# Tuning a nanobody against a DUF4890 domain-containing protein

We begin with a nanobody of 126 residues, modelled with all three of its binding loops resting on the helices of a DUF4890 domain-containing protein from Chitinophagaceae. Every structure and binding effect here is computed, and none is an experimental finding.

The target: MFLFLSISVNAQNTMQSPTYRATKLTEWMKKDLQLTDGQASKIQDINLKYANKTEEVKNSTVGKRQKIQTLKNNERAKDAELKQVLNETQYKTYVNKKNELKEKVKEEERVRKEGY

The starting nanobody: DVQLVESGGGLVQAGGSLRVSCAASGRTFLIGSMGWFRQAPGKEREFVAAIIVGLDITYYADSVKGRFTISRDSAKNTVYLQMNSLKPEDTAVYYCAAGFFGSFDSIDSEKRYDYWGQGTQVTVSS

Here is the predicted structure of the unmutated complex.
Amino acid sequence: MFLFLSISVNAQNTMQSPTYRATKLTEWMKKDLQLTDGQASKIQDINLKYANKTEEVKNSTVGKRQKIQTLKNNERAKDAELKQVLNETQYKTYVNKKNELKEKVKEEERVRKEGY
Amino acid sequence: DVQLVESGGGLVQAGGSLRVSCAASGRTFLIGSMGWFRQAPGKEREFVAAIIVGLDITYYADSVKGRFTISRDSAKNTVYLQMNSLKPEDTAVYYCAAGFFGSFDSIDSEKRYDYWGQGTQVTVSS
Repeated sequence: MFLFLSISVNAQNTMQSPTYRATKLTEWMKKDLQLTDGQASKIQDINLKYANKTEEVKNSTVGKRQKIQTLKNNERAKDAELKQVLNETQYKTYVNKKNELKEKVKEEERVRKEGY
Repeated sequence: DVQLVESGGGLVQAGGSLRVSCAASGRTFLIGSMGWFRQAPGKEREFVAAIIVGLDITYYADSVKGRFTISRDSAKNTVYLQMNSLKPEDTAVYYCAAGFFGSFDSIDSEKRYDYWGQGTQVTVSS
């Protein structure tokens, strides 16, 4: 914990850092899922862990296809950890919000193929 | 939410270069991808290029590969499209778009993008 600090880093650099992105995501989830303070603390640790893993993938020397596959695997692992902290209703809400765009895109691609 | 503002459009002669920019503001931590689309008069809006935020993996329409480069300023919430070897058929309004984190399938579909700018005109003369 920062002993006396409210903010210890440059705001511009903080906005791009894994810590900044994880913190803002946690704040969004706390509001959207109505997290308790205890849940929010655990969710922050999970979000930061996986934000750092994304940075590792970015900096790796593997090819584009493997980077995307690793990101997908990391997303799945992250969801499994979130499920252990969130209650059933919160987890369903979280999953539904994540999947809403994916389902919309899949439906539109199916319609486009069928309507040619 | 997220607001996107394009800039840098203009008039350029064929064979020339131009760089357009897109500044994102608001809840930018929700952005998982950013892209450029364009629409010429009387045509449908078409995909130009996209970048996956966080991985900096890029995608291009075949018509612009080797001529256009999408990039992101890591110190800013800004995405650029460097357009080289411009042709009259590149004339269009260029739109910046941003999508939520999550799926990166069909990165070239308009429907993936939740936020759009108002566009910047690029005109390439003969």

Numbering runs sequentially along each chain, without an antibody scheme. In CDR1, Phe29 and Leu30 lie against the target's Trp28. In CDR2, Leu55, Ile57 and Tyr59 cover a stretch of the target from Thr54 to Leu71. CDR3 sets Phe104 against target Leu71 and pairs Asp105 with target Lys72. Each step mutates the best design so far, which we call the reference, and is compared with it.

Step 1. Together, D56Y, D105S, S106G and S109N are predicted to weaken binding. In the reference, the binder's Asp56 and Asp105 form salt bridges with target Lys58 and Lys72, while neither serine makes a lasting contact. The variant cannot be placed reliably, but removing acids that face lysines is a plausible cost. We keep the starting design.

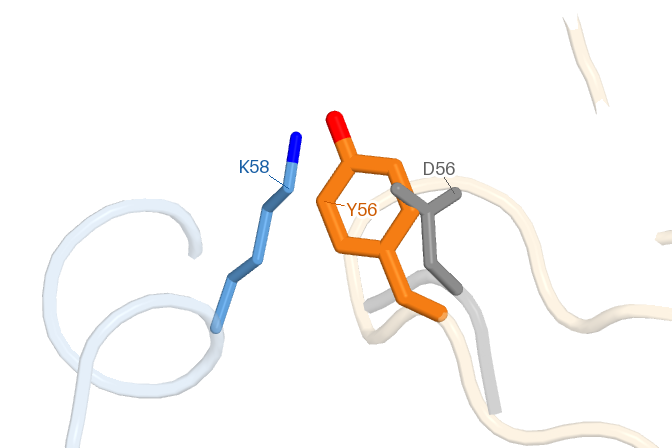
D56Y near target Lys58, overlaid on the reference pose, with the old side chain gray, the new one orange and the target blue. Only one of the repeated predictions is pictured each time, with dashes for its possible hydrogen bonds; the discussion ignores those that don't recur across predictions.

Step 2. The variant with Y59R, S109A and K111G probably binds less strongly, according to the prediction. The binder's Tyr59 had rested on target Lys64, where an arginine would bring like charges together. Glycine removes binder Lys111's salt bridge to target Glu108, and Ser109 had no regular partner. With no dependable pose for the variant, these explanations remain guesses.

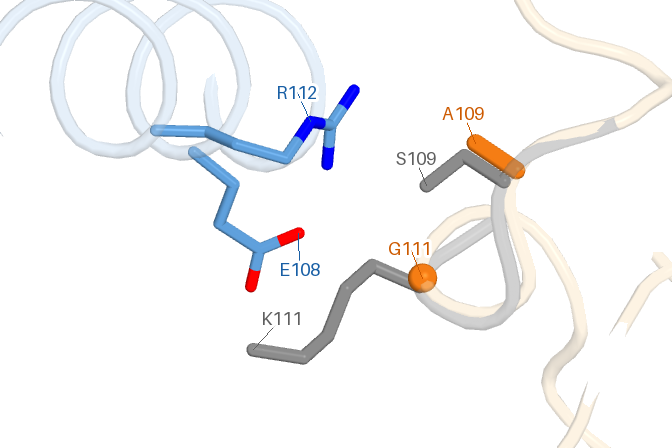
K111G and S109A overlaid on the reference pose, with target Glu108 and Arg112.

Step 3. With F29A and K111V, affinity is estimated to be lower than that of the reference. The binder's Phe29 had spread its ring across target Lys24, Leu25 and Trp28, a surface alanine is too small to cover. Valine also cannot pair with target Glu108. Either loss could matter, and the variant's position is uncertain.

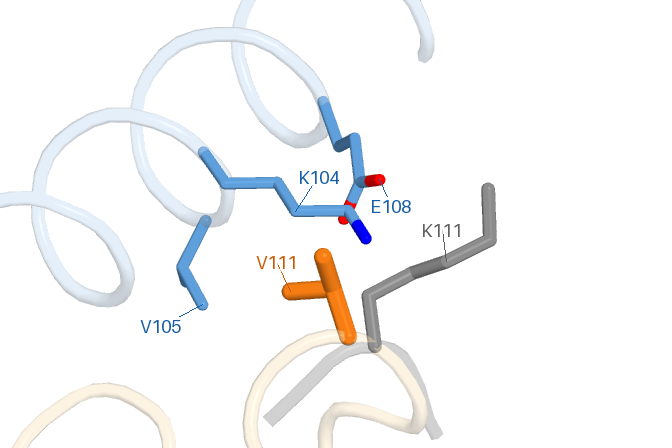
K111V overlaid on the reference pose, with target Lys104, Val105 and Glu108.

Step 4. L55V with R112Q improves predicted binding. The binder's Val55 touches target Thr54, Val57, Lys58 and Leu71, just as leucine did. Gln112 gives up the arginine's contact with target Val105, while binder Phe104 gains one with target Lys72. Perhaps the shorter valine lets the loops settle better, or perhaps shedding a positive charge suits this lysine-rich target. Both mutations enter the reference.

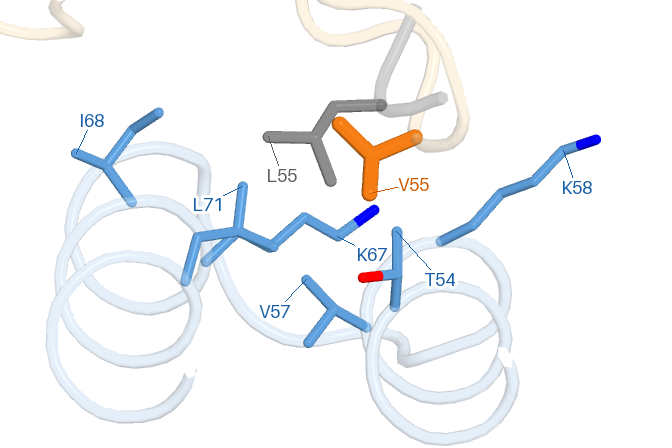
L55V among target Thr54, Val57, Lys58, Lys67, Ile68 and Leu71.

Step 5. The variant with L30Y and Q112W is expected to bind less strongly. The binder's Tyr30 keeps target Trp28, adds Leu25 and hydrogen-bonds to Asp32. Trp112 grazes target Leu101, where glutamine had no partner, and binder Phe29 reaches target Tyr20. Against these gains, binder Phe104 loses target Lys72. The contacts do not readily explain the result, so more contact need not mean a better design.

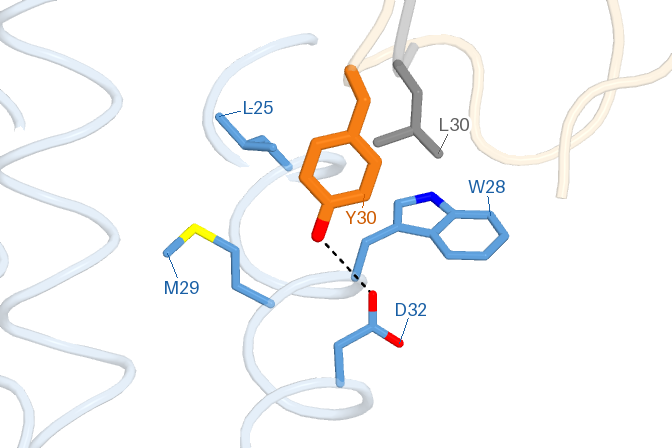
L30Y with target Leu25, Trp28, Met29 and Asp32.

Step 6. For F29W, G54I, I57L and K111Y, estimated affinity falls far below that of the reference. No trustworthy pose emerges, so we reason from the old one. Tryptophan may be too large for Phe29's place beside target Trp28, and isoleucine adds bulk where Gly54 skimmed target Thr54, Glu55 and Lys58. Leucine reshapes a contact with target Lys64, Lys67 and Ile68, while binder Lys111 was by now only lightly engaged.

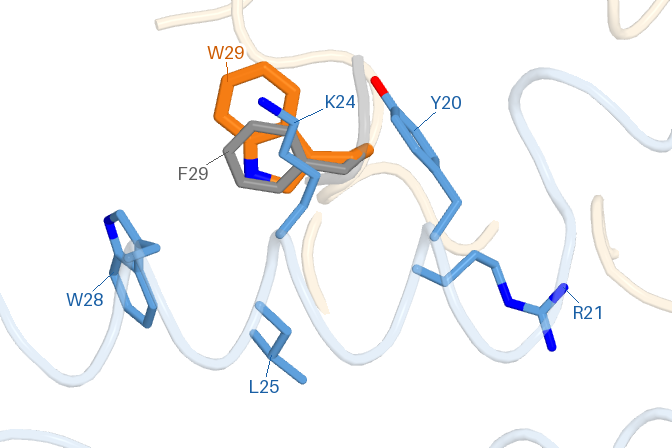
F29W with target Tyr20, Arg21, Lys24, Leu25 and Trp28.

Step 7. I57V and D114N improve binding in the model. The binder's Val57 retains the isoleucine's contacts with target Lys64, Lys67 and Ile68. Asn114 settles against target Leu101, which the aspartate only brushed. A neutral amide may sit more comfortably beside leucine than a charge does, although we cannot separate the two mutations. We carry both forward.

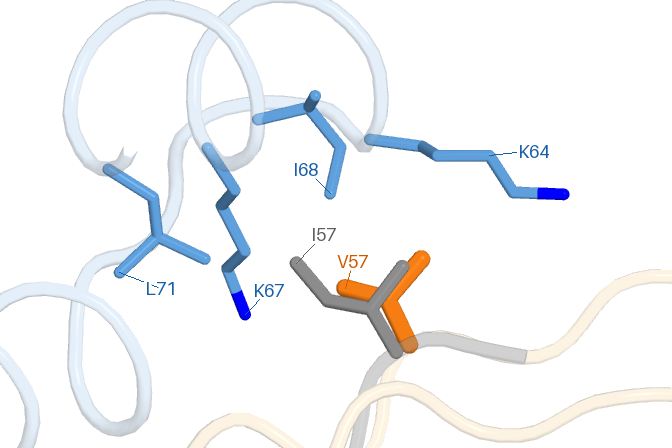
I57V with target Lys64, Lys67, Ile68 and Leu71.

Step 8. The variant with R27I, F29Y, D105L and Y115K is predicted to bind much less strongly. The binder's Tyr29 holds target Lys24 but loses Leu25 and Trp28. Leu105 still touches target Lys72, without the salt bridge. Ile27 loses the arginine's faint contact with Trp28, and position 115 stays unengaged. New contacts from binder Ile52 to target Leu71, and binder Phe101 to target Trp28, apparently fail to compensate.

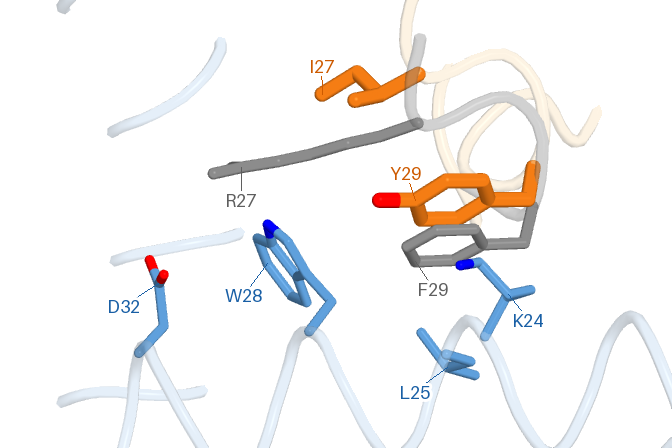
F29Y and R27I with target Lys24, Leu25, Trp28 and Asp32.

Step 9. With G32K, G54A, F101Y and F104Y, affinity is estimated to be higher than that of the reference. Notice the binder's Tyr104: it keeps target Leu71 and Lys72, adds Ile68 and Glu75, and hydrogen-bonds to that glutamate. Elsewhere little changes. Lys32 finds no steady partner, Ala54 remains a light contact, and Tyr101 stays on target Lys98. The hydroxyl at 104 is the likeliest explanation, though it is not tested alone. All four mutations join the reference.

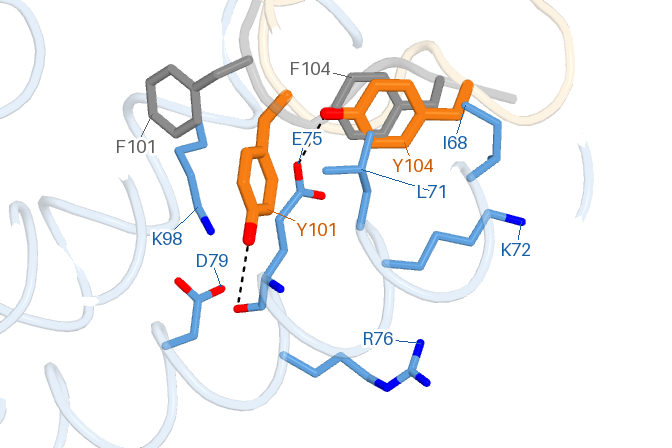
F104Y and F101Y with target Ile68, Leu71, Lys72, Glu75, Arg76, Asp79 and Lys98.

Step 10. I31N, Y101W, Y113R and Y115R sharply weaken predicted binding. Of the binder residues replaced, only Tyr101 sat firmly on the target, at Lys98, while Tyr113 grazed target Val105. A larger ring or added positive charge may be unwelcome, but the variant has no reliable pose and the old contacts explain little.

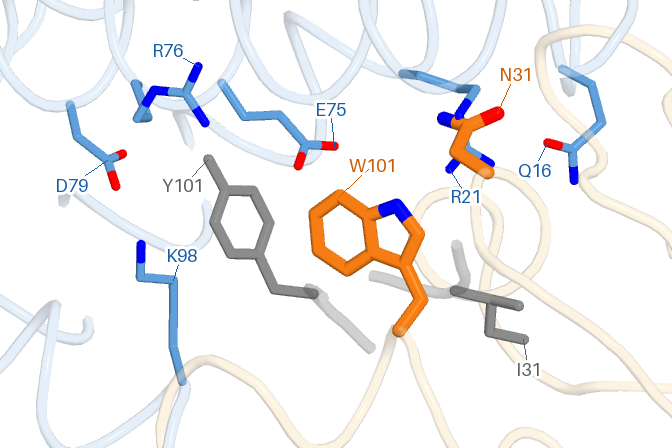
Y101W and I31N overlaid on the reference pose, with target Gln16, Arg21, Glu75, Arg76, Asp79 and Lys98.

Step 11. The variant with V57R and Y104H is expected to bind far less strongly. The binder's Val57 had lain against target Lys64 and Lys67, which would likely repel an arginine. Histidine is smaller and more polar than Tyr104, and may neither cover target Ile68 and Leu71 nor reach Glu75. The new arrangement is too uncertain to confirm either idea.

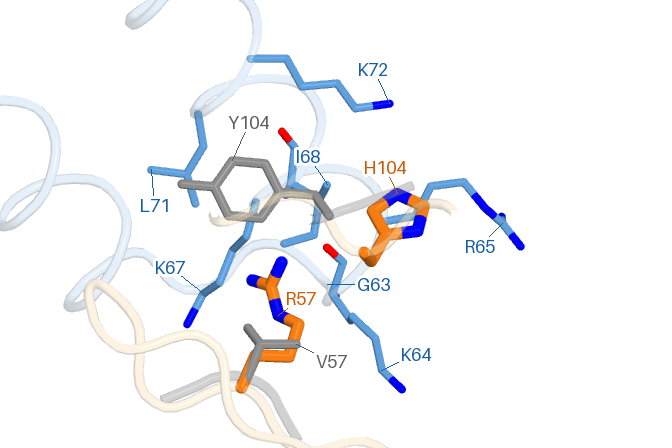
Y104H and V57R overlaid on the reference pose, with target residues including Lys64, Lys67, Ile68, Leu71 and Lys72.

Step 12. For V55D with G102S, computed affinity is far lower than that of the reference. The binder's Val55 had nestled against target Val57, Lys58 and Leu71. Burying a carboxylate in that largely nonpolar spot is probably costly, even with a lysine nearby. Serine also adds a side chain where binder Gly102 just met target Lys102. The model finds no convincing placement.

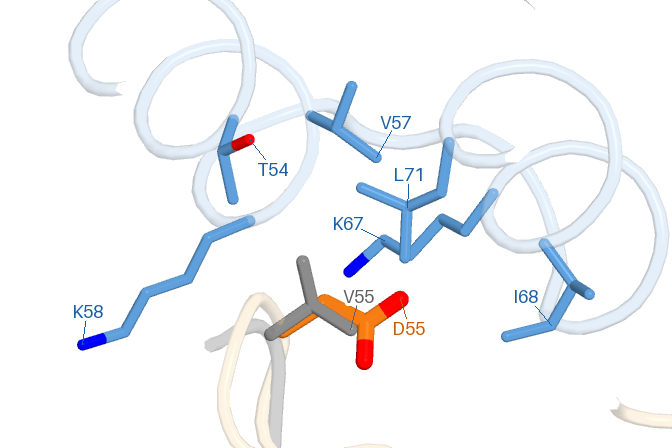
V55D overlaid on the reference pose, with target Thr54, Val57, Lys58, Lys67, Ile68 and Leu71.

Step 13. V55I, D105I and K111L greatly weaken modelled binding. Again the pose is unresolved. Isoleucine at 105 cannot keep the salt bridge to target Lys72, and at 55 it may fit the patch around target Leu71 less neatly than valine. Binder Lys111 had only glancing contacts to lose, with target Val105 and Glu109.

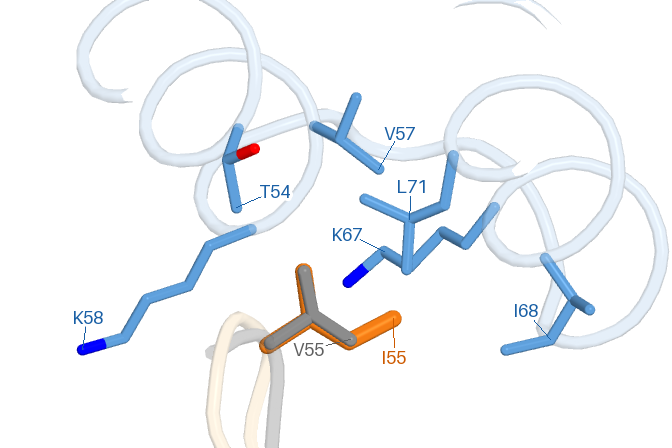
V55I overlaid on the reference pose, with target Thr54, Val57, Lys58, Lys67, Ile68 and Leu71.

Step 14. The variant with V57T and D105I is predicted to bind much less strongly. The binder's more polar Thr57 keeps target Lys64 but loses Lys67. Ile105 scarcely reaches target Lys72, although binder Ile52 picks up target Ile68. Every replacement of Asp105 so far accompanies a loss, which suggests that its salt bridge matters, though other mutations always come with it.

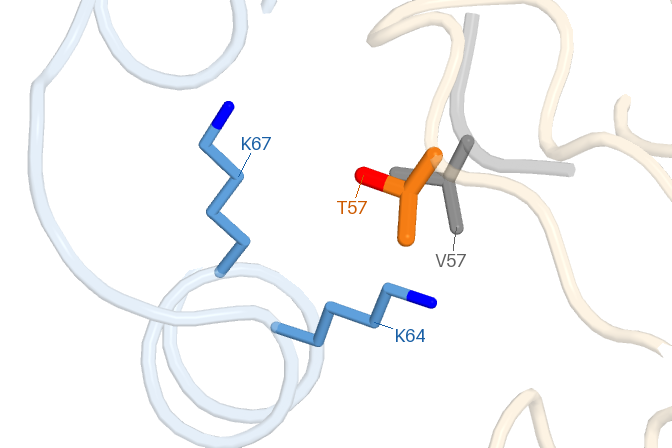
V57T with target Lys64 and Lys67.

Step 15. With F100L, S109R and K111S, estimated affinity is higher than that of the reference. The binder's Leu100 brushes target Leu101 as phenylalanine did, and position 109 still has no steady partner. Ser111 keeps a light touch on target Val105 and loses Glu109. These contacts do not account for the gain, but it does show that Lys111 is dispensable here. We keep all three mutations.

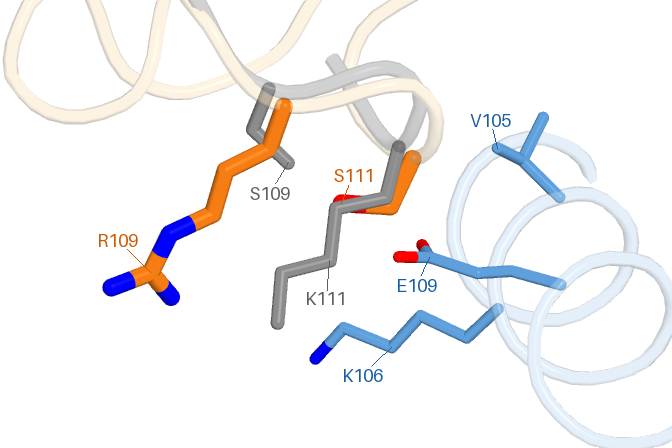
K111S and S109R with target Val105, Lys106 and Glu109.

The best design combines steps 4, 7, 9 and 15. It is predicted to bind far better than the start, with moderate confidence in the modelled interface.

Its sequence: DVQLVESGGGLVQAGGSLRVSCAASGRTFLIKSMGWFRQAPGKEREFVAAIIVAVDVTYYADSVKGRFTISRDSAKNTVYLQMNSLKPEDTAVYYCAAGLYGSYDSIDRESQYNYWGQGTQVTVSS

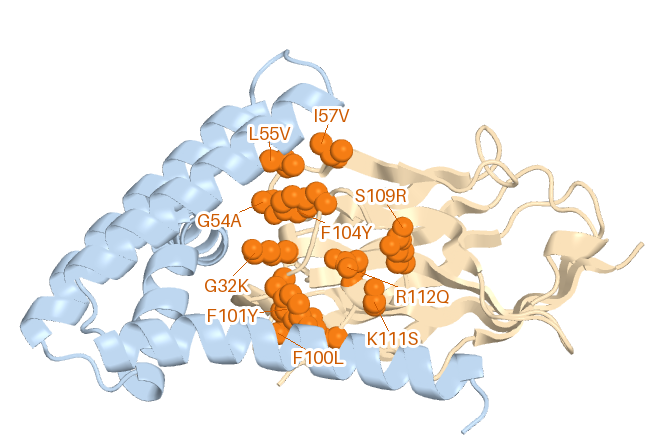
The final complex, with the target pale blue, the binder pale orange and side chains that differ from the start as orange spheres.

So what does this target want from a binder? Remembering that mutations always came in groups, the predictions favor Phe29 and Leu30 against target Trp28, and compact valines at binder positions 55 and 57, against nonpolar residues and lysine side chains. Beside them, target Lys64 takes a backbone hydrogen bond from binder Thr58 and supports the ring of Tyr59. In CDR3, they favor a tyrosine at 104, covering target Ile68 and Leu71 while bonding to Glu75, and an aspartate at 105 for target Lys72. In the final model, binder Lys32 also pairs with target Glu75, Arg27 rests on target Trp28, and Tyr101 on target Leu101.

The predictions argue against removing that aspartate, putting charged or polar side chains at 55 or 57, and placing arginines opposite the target's lysines. Even similar side chains deserve caution, since tyrosine or tryptophan at 29, isoleucine at 55 and leucine at 57 all appear in variants predicted to bind much less well.